User: The target is an SseB protein N-terminal domain-containing protein from Actinomycetes.

Target sequence: MTTPADPTDPTAPRGDKPIPPVLYLPVRPGSTEEAPEVEMRRLADGRVALMVYTALDRLVGCCGPHQPWVLYRTDQLGELDRASPYDVVALDQPLPRELWHQATQGAGQS

Starting nanobody: QVQLVESGGGLVQAGGSLRLSCAASGRTSSIDDVAWFRRAPGKEREFVAAISWSSGSTYYTDSVKGRFTISRDHAKNTVSLQMNSLRPEDTAVYYCAALVYTDQPGLFKFSWGQGTRVTVSA

Predicted structure:
Amino acid sequence: MTTPADPTDPTAPRGDKPIPPVLYLPVRPGSTEEAPEVEMRRLADGRVALMVYTALDRLVGCCGPHQPWVLYRTDQLGELDRASPYDVVALDQPLPRELWHQATQGAGQS
Amino acid sequence: QVQLVESGGGLVQAGGSLRLSCAASGRTSSIDDVAWFRRAPGKEREFVAAISWSSGSTYYTDSVKGRFTISRDHAKNTVSLQMNSLRPEDTAVYYCAALVYTDQPGLFKFSWGQGTRVTVSA
Repeated sequence: MTTPADPTDPTAPRGDKPIPPVLYLPVRPGSTEEAPEVEMRRLADGRVALMVYTALDRLVGCCGPHQPWVLYRTDQLGELDRASPYDVVALDQPLPRELWHQATQGAGQS
Repeated sequence: QVQLVESGGGLVQAGGSLRLSCAASGRTSSIDDVAWFRRAPGKEREFVAAISWSSGSTYYTDSVKGRFTISRDHAKNTVSLQMNSLRPEDTAVYYCAALVYTDQPGLFKFSWGQGTRVTVSA
């Protein structure tokens, strides 16, 4: 069974093009550019996933507009695995809305 | 679960050609994409070319377009990089990498080879 293509759905299956050389990776809110903390997710089956996105609009559609991110070259993922182990790479996969980050409260209300 | 071994590197004069090979073993039916990267002395690793295992669609960095050709051979479980019109700036260690499907759609693993050295002399 095939899913209909939807060019506006960031969760639609990736086309037949190869993965790009640079990826958007979510980071924890509050981490710095000098010391970004890549925000990995535990899947329902217990595996740790590195979330990666092929374009910024994919990251925003999948993780929400308040998800901080950093660019990583695809060739850096092995070194990342050694520092912060992950089991799988989740490519352009949505987060459930309840896991999306919200706008920062302290800065926006002062 | 997928192991990659590069071969075909060596010393070649500028204007010459080399053909690199990336031999895959293990769960090779799960390969989605294969790419070549290179690292020149004193530089960070950079993307060179990629190919979709199933469709054969390709992508190249601008500096190698028209000179390098990536191809796949399903029967031999290999991906090749034909490098023509080589220049001294192509001198690097060349690595192949594979994006490998897992048991669930959208979930992948990367596998990396150990690299093969290419030296292009003036």

Model: Every structure and outcome here reflects a computed prediction of the interface, not a laboratory measurement.

User: Is binding to the target worse or better with D33A/F110I?

Model: Far worse, by prediction. Binder D33, in CDR1, forms a salt bridge with target R14, rests on P18 and hydrogen-bonds to the I19 backbone. Binder F110, in CDR3, lies against target T74, L77 and V89. The mutant cannot be placed reliably, and neither edit can be blamed alone. The starting design stays.

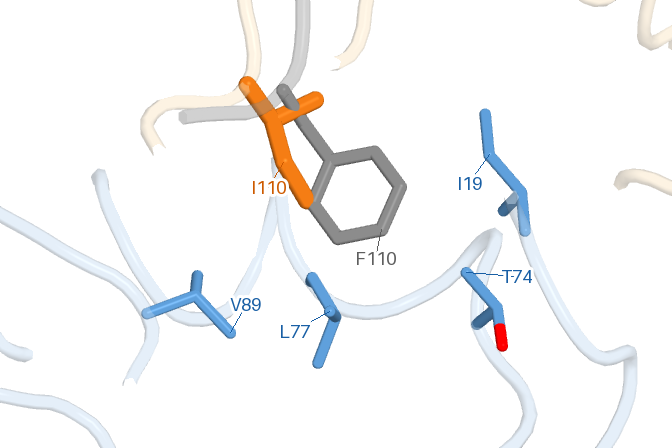
F110I near target I19, T74, L77 and V89, with the old side chain gray, the new one orange and target residues blue. Here and below, any dashes link polar atoms that lie close in one sampled model; the text follows the consensus of the predictions, so the two can differ.

User: Should I prioritize D32I/S57Y when choosing which binders to make?

Model: No, predicted binding falls sharply. Binder D32, in CDR1, pairs with target R14, and binder S57, in CDR2, hydrogen-bonds to target D16. Losing the charge or adding a bulky ring could hurt, but no dependable complex emerges to show which.

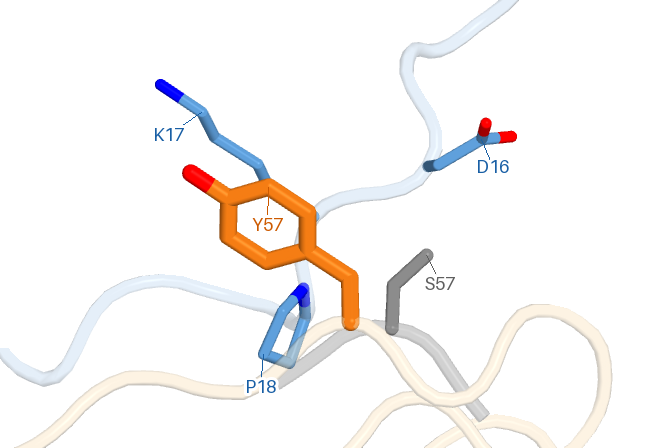
S57Y near target D16, K17 and P18.

User: Label S57T/F110S as gain, loss or neutral for binding.

Model: A large predicted loss, with no clear binding arrangement. Threonine keeps a hydroxyl at binder position 57, whereas serine removes the ring that meets target T74, L77 and V89. Chemistry makes F110S the likelier cause, though this mutant does not isolate it.

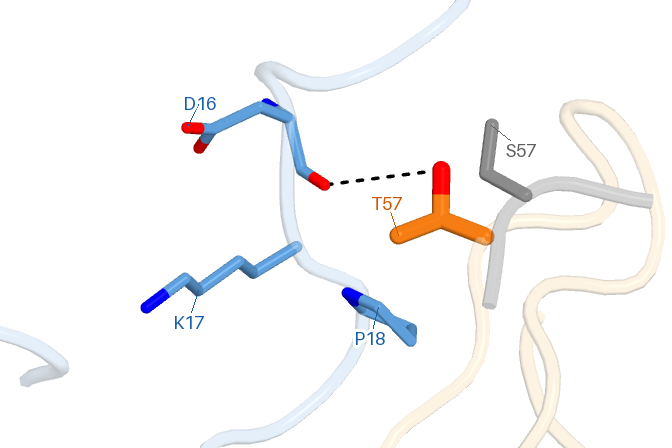
S57T beside target D16, K17 and P18.

User: Is binding worse or better with L99F?

Model: Better in the prediction, so this becomes the best design so far. In CDR3, leucine touches only target I19, while phenylalanine also reaches V89 and L91. The ring may help by bridging hydrophobic side chains on a target loop and strand.

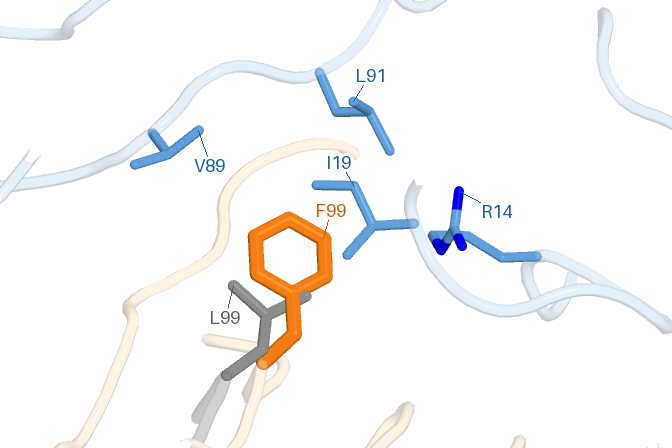
L99F with target R14, I19, V89 and L91.

User: Should I prioritize adding D32Y/Y101N?

Model: Yes, predicted binding rises, and both edits carry forward. Binder Y32 settles against target I19, while the salt bridges from binder positions 32 and 33 to target R14 disappear, suggesting they are dispensable. Binder position 101, in CDR3, has no lasting target contact before or after, but an indirect contribution remains possible.

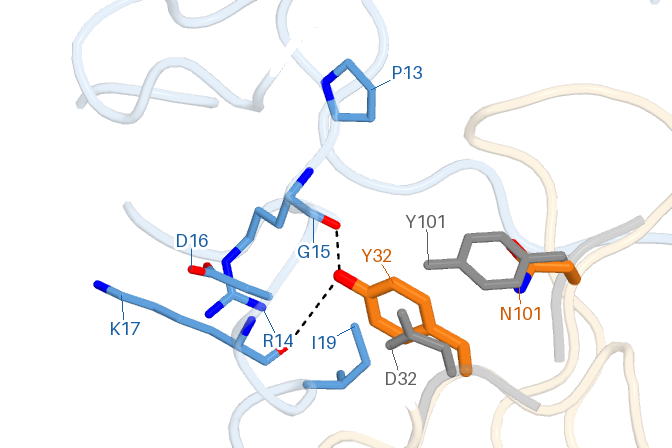
D32Y/Y101N with the target loop around R14, K17 and I19.

User: Is D33L a gain, a loss or neutral?

Model: A large computed loss. Binder D33 sits against target P18 and I19 and hydrogen-bonds to the I19 backbone. Leucine's side chain cannot make that bond, which may be why the mutant finds no convincing fit.

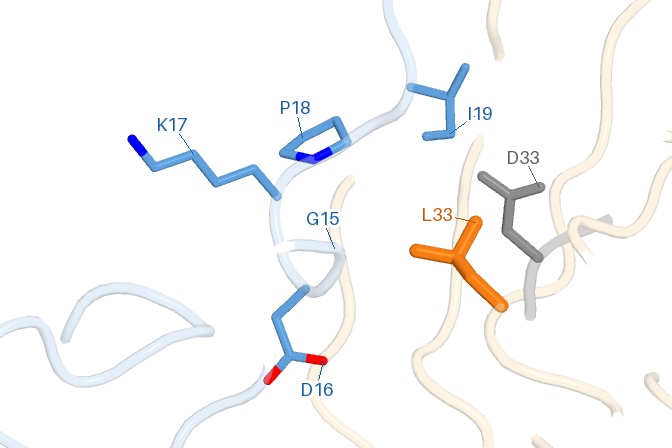
D33L beside the target loop from G15 to I19.

User: Is binding worse or better with the reversal F99L?

Model: Far worse, as modelled, so F99 stays. Leucine keeps target I19 but gives up V89, which binder F110 picks up. Binder Y32 also leaves target I19, and framework residues E44 and R45 lose target R73 and D75, respectively. The disturbance seems to spread well beyond the edited site.

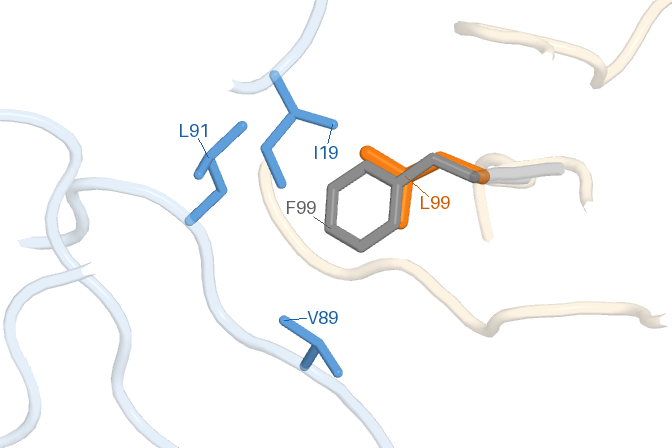
F99L with target I19, V89 and L91.

User: Should I prioritize D33S?

Model: There is no particular reason to; predicted binding is about the same, and D33 stays. Serine loses target P18 but keeps the packing and backbone hydrogen bond with I19. Binder Y32 adds target L91, and binder R45 adds hydrogen bonds with target R73 and D75. A small polar residue apparently suffices in this setting.

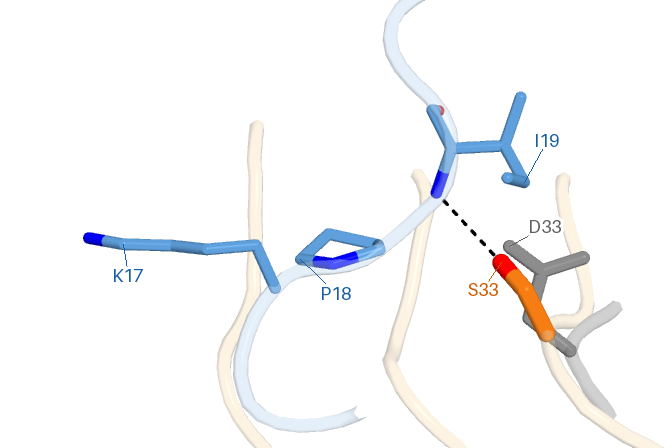
D33S beside target K17, P18 and I19.

User: Label S54K/F110N as gain, loss or neutral.

Model: A predicted loss. Binder position 54, in CDR2, makes no stable target contact either way. Binder F110 packs against target T74 and L77, whereas asparagine only grazes L77, Y86 and V89. Poorer hydrophobic packing is a plausible cause, even with binder F99 now reaching target T74, but S54K may contribute.

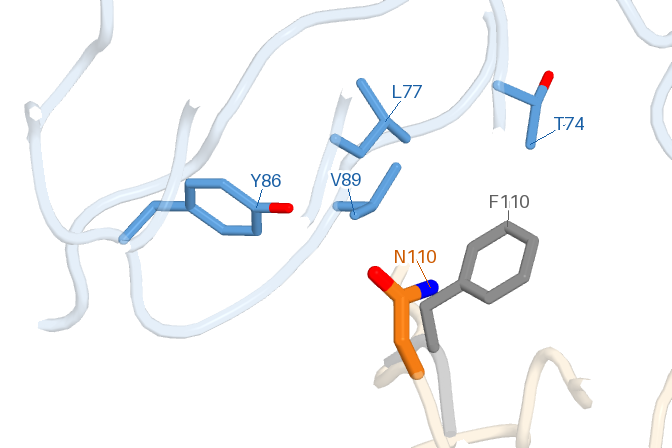
F110N with target T74, L77, Y86 and V89.

User: Is binding worse or better with F108T?

Model: It is predicted to be far worse. Binder F108, in CDR3, makes a backbone-to-backbone hydrogen bond with target V89 and lays its ring on L91. The mutant has no trustworthy placement. Threonine could make the same backbone bond, so the ring probably helps hold that pairing in place.

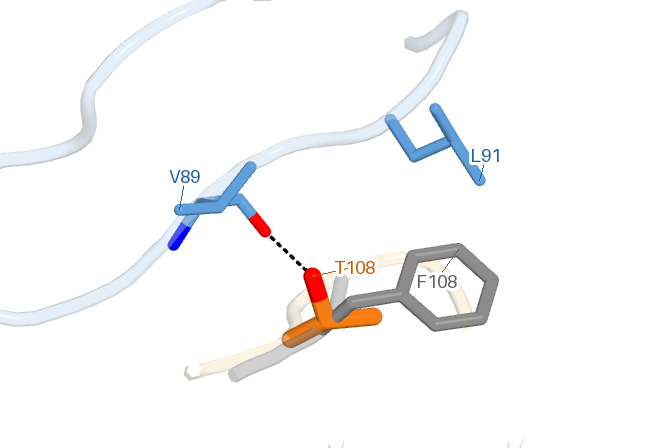
F108T beside target V89 and L91.

User: Does F99S deserve priority?

Model: Not particularly; expected binding is roughly unchanged, and F99 stays. Serine loses target V89 and only brushes I19. Binder F108 gains contact with target I19, perhaps compensating, while binder L107 loses target L43. The contacts do not fully explain why serine is tolerated where leucine is not, but size alone cannot be the rule.

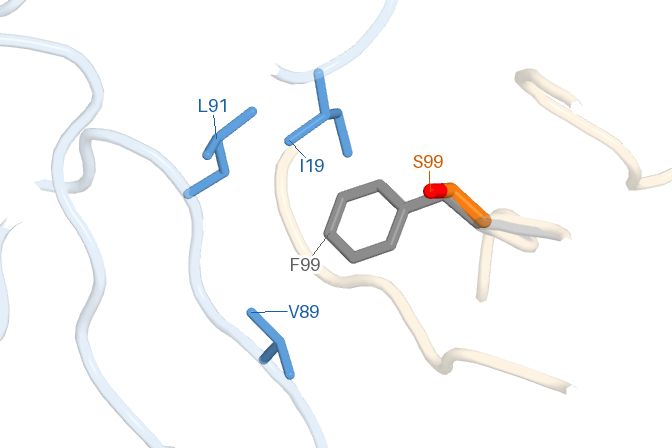
F99S with target I19, V89 and L91.

User: Is Y32T a gain, a loss or neutral?

Model: A large loss in predicted binding. Binder Y32 leans on target I19, while threonine makes no sustained contact. It may be too short to reach I19, and it has no charge to engage the loop in another way.

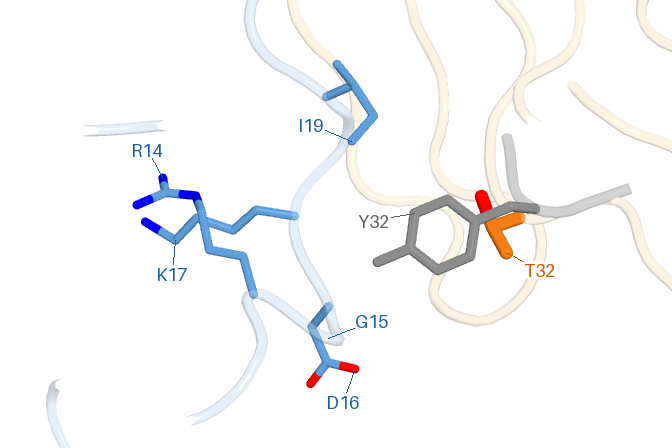
Y32T near target R14, K17 and I19.

User: Is binding worse or better with D33M?

Model: Far worse in the prediction. Binder D33 rests on target P18 and I19 and bonds to the I19 backbone, but with methionine no reliable complex emerges. Like leucine, methionine is bulkier and nonpolar, so it probably cannot replace that hydrogen bond.

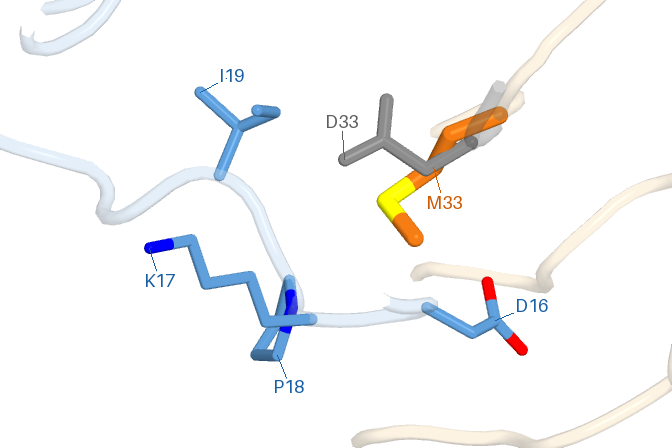
D33M beside target D16, K17, P18 and I19.

User: Should I prioritize Y32K/F108Y?

Model: Yes, predicted binding rises, and this is now the best design so far. Binder position 32 trades packing on target I19 for a hydrogen bond to the K17 backbone, and binder F110 now meets target I19. Binder Y108 preserves the backbone bond with target V89 and the packing on L91. Lysine's long, flexible side chain suits reaching a backbone carbonyl, though this mutant alone cannot divide the credit.

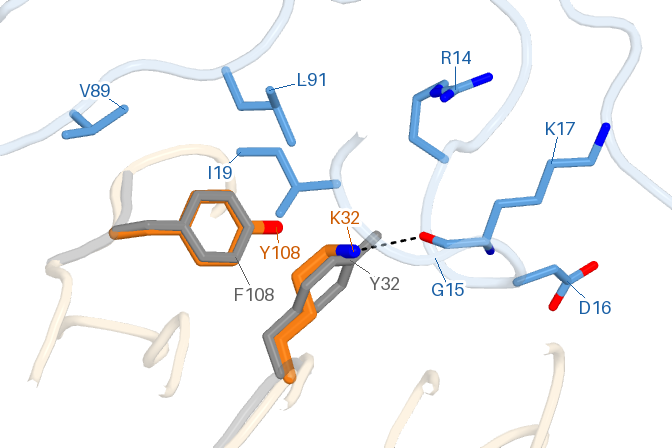
Y32K/F108Y with target K17, I19, V89 and L91.

User: Label D33S on this new background as gain, loss or neutral.

Model: A predicted loss. Serine keeps target P18 but this time loses the I19 backbone bond. Binder K32 and S57 lose their bonds to the target backbone at K17 and D16, and binder F110 leaves target I19. Serine seems acceptable only where it preserves the bond to I19.

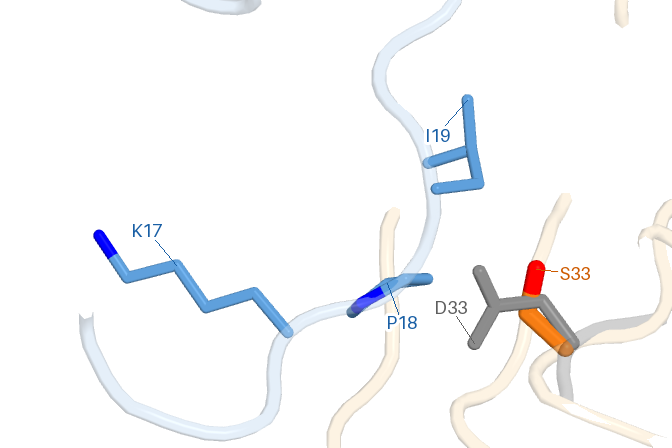
D33S beside target K17, P18 and I19.

User: Is binding worse or better with A50V?

Model: Neither; it is predicted to be about the same, so A50 stays. Either side chain at this CDR2 position rests on target P18. Binder D33 gains packing on target I19, while binder S57 loses its bond to target D16 and binder F99 loses target L91. These changes may offset each other.

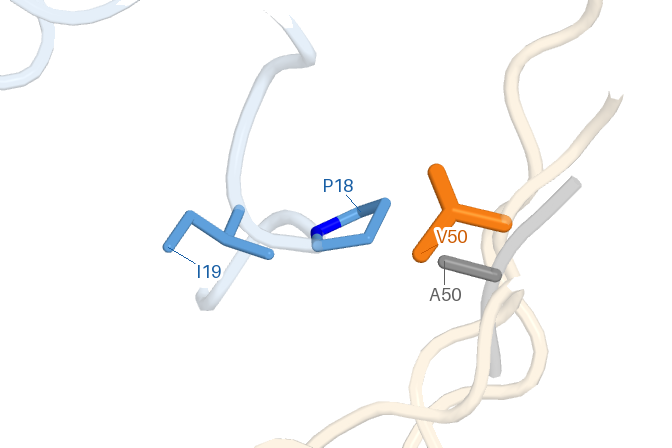
A50V beside target P18 and I19.

User: Should I prioritize D33R/S54T?

Model: No, computed binding falls sharply. Arginine loses aspartate's hold on target P18 and the I19 backbone, only skimming I19, and binder position 54 loses its faint touch on target G15. The nanobody shifts: its K32, E44 and R45 lose target K17, R73 and D75, respectively, its F47 moves onto target D75, and its R39 approaches the like-charged target R82. The long, positive side chain at 33 is the likelier cause, although the edits are not separated.

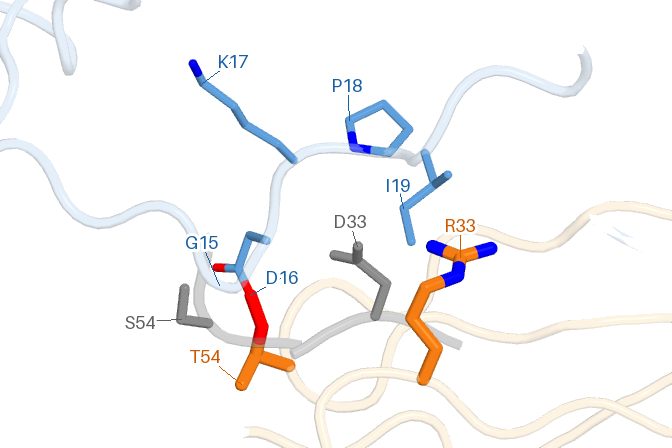
D33R/S54T beside the target loop from G15 to I19.

User: Is F99L/Y108F a gain, a loss or neutral?

Model: Neutral; modelled binding is about the same, and the best design so far stands. Binder L99 keeps only target I19, binder F108 retains target V89 and L91, and binder F110 swaps target I19 for V89. This mutant differs from the earlier F99L mutant only in having K32 instead of Y32, which suggests that lysine makes L99 easier to tolerate.

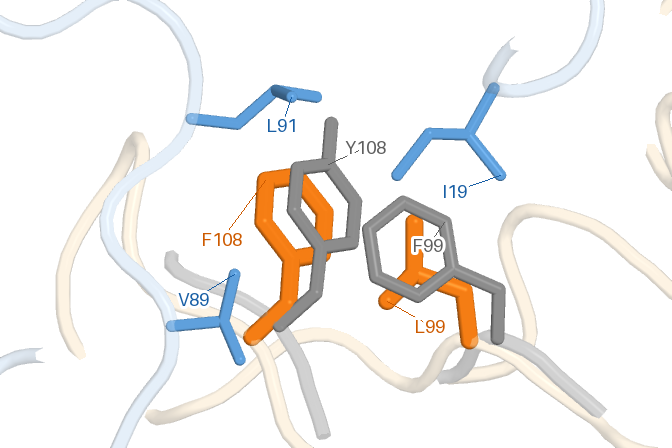
F99L/Y108F with target I19, V89 and L91.

User: Which design is best overall?

Model: The one carrying D32K/L99F/Y101N/F108Y relative to the start. Its predicted binding is far better, and its interface is modelled with confidence.

Final sequence: QVQLVESGGGLVQAGGSLRLSCAASGRTSSIKDVAWFRRAPGKEREFVAAISWSSGSTYYTDSVKGRFTISRDHAKNTVSLQMNSLRPEDTAVYYCAAFVNTDQPGLYKFSWGQGTRVTVSA

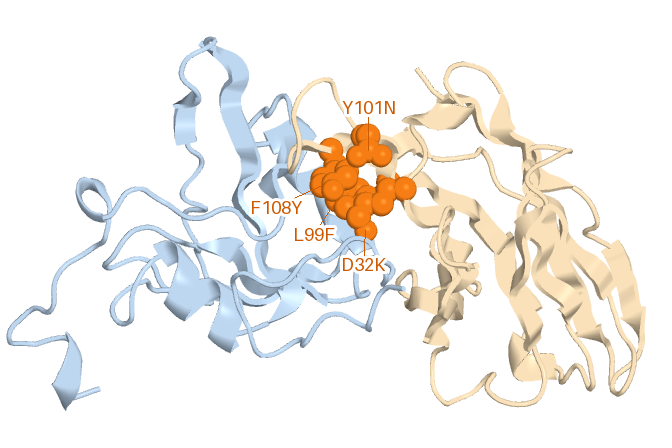
The whole final complex, with the target pale blue, the binder pale orange and the side chains changed by D32K/L99F/Y101N/F108Y as orange spheres.

User: What does this target want from a binder?

Model: The predictions favor a CDR3 that pairs with the target strand, with binder positions 106 and 108 making backbone bonds to target L91 and V89. They favor phenylalanine or tyrosine at binder 108, and phenylalanine at 110 against target T74 and L77. Phenylalanine is the safest choice at binder 99, although its advantage depends on the other residues.

Along the target loop, they favor hydrogen bonds to the backbone, from binder K32 to target K17 and from binder D33 to target I19. Salt bridges to target R14 appear optional. Binder L107 on target L43, V88 and A90, binder D103 on target R47, and framework contacts with target R73 and D75 also form part of the modelled interface, though no edit tests them.

The predictions argue against threonine at binder 32 or 108, and against leucine or methionine at 33. On the less direct evidence of paired edits, they also disfavor arginine at 33 and removing the ring at 110.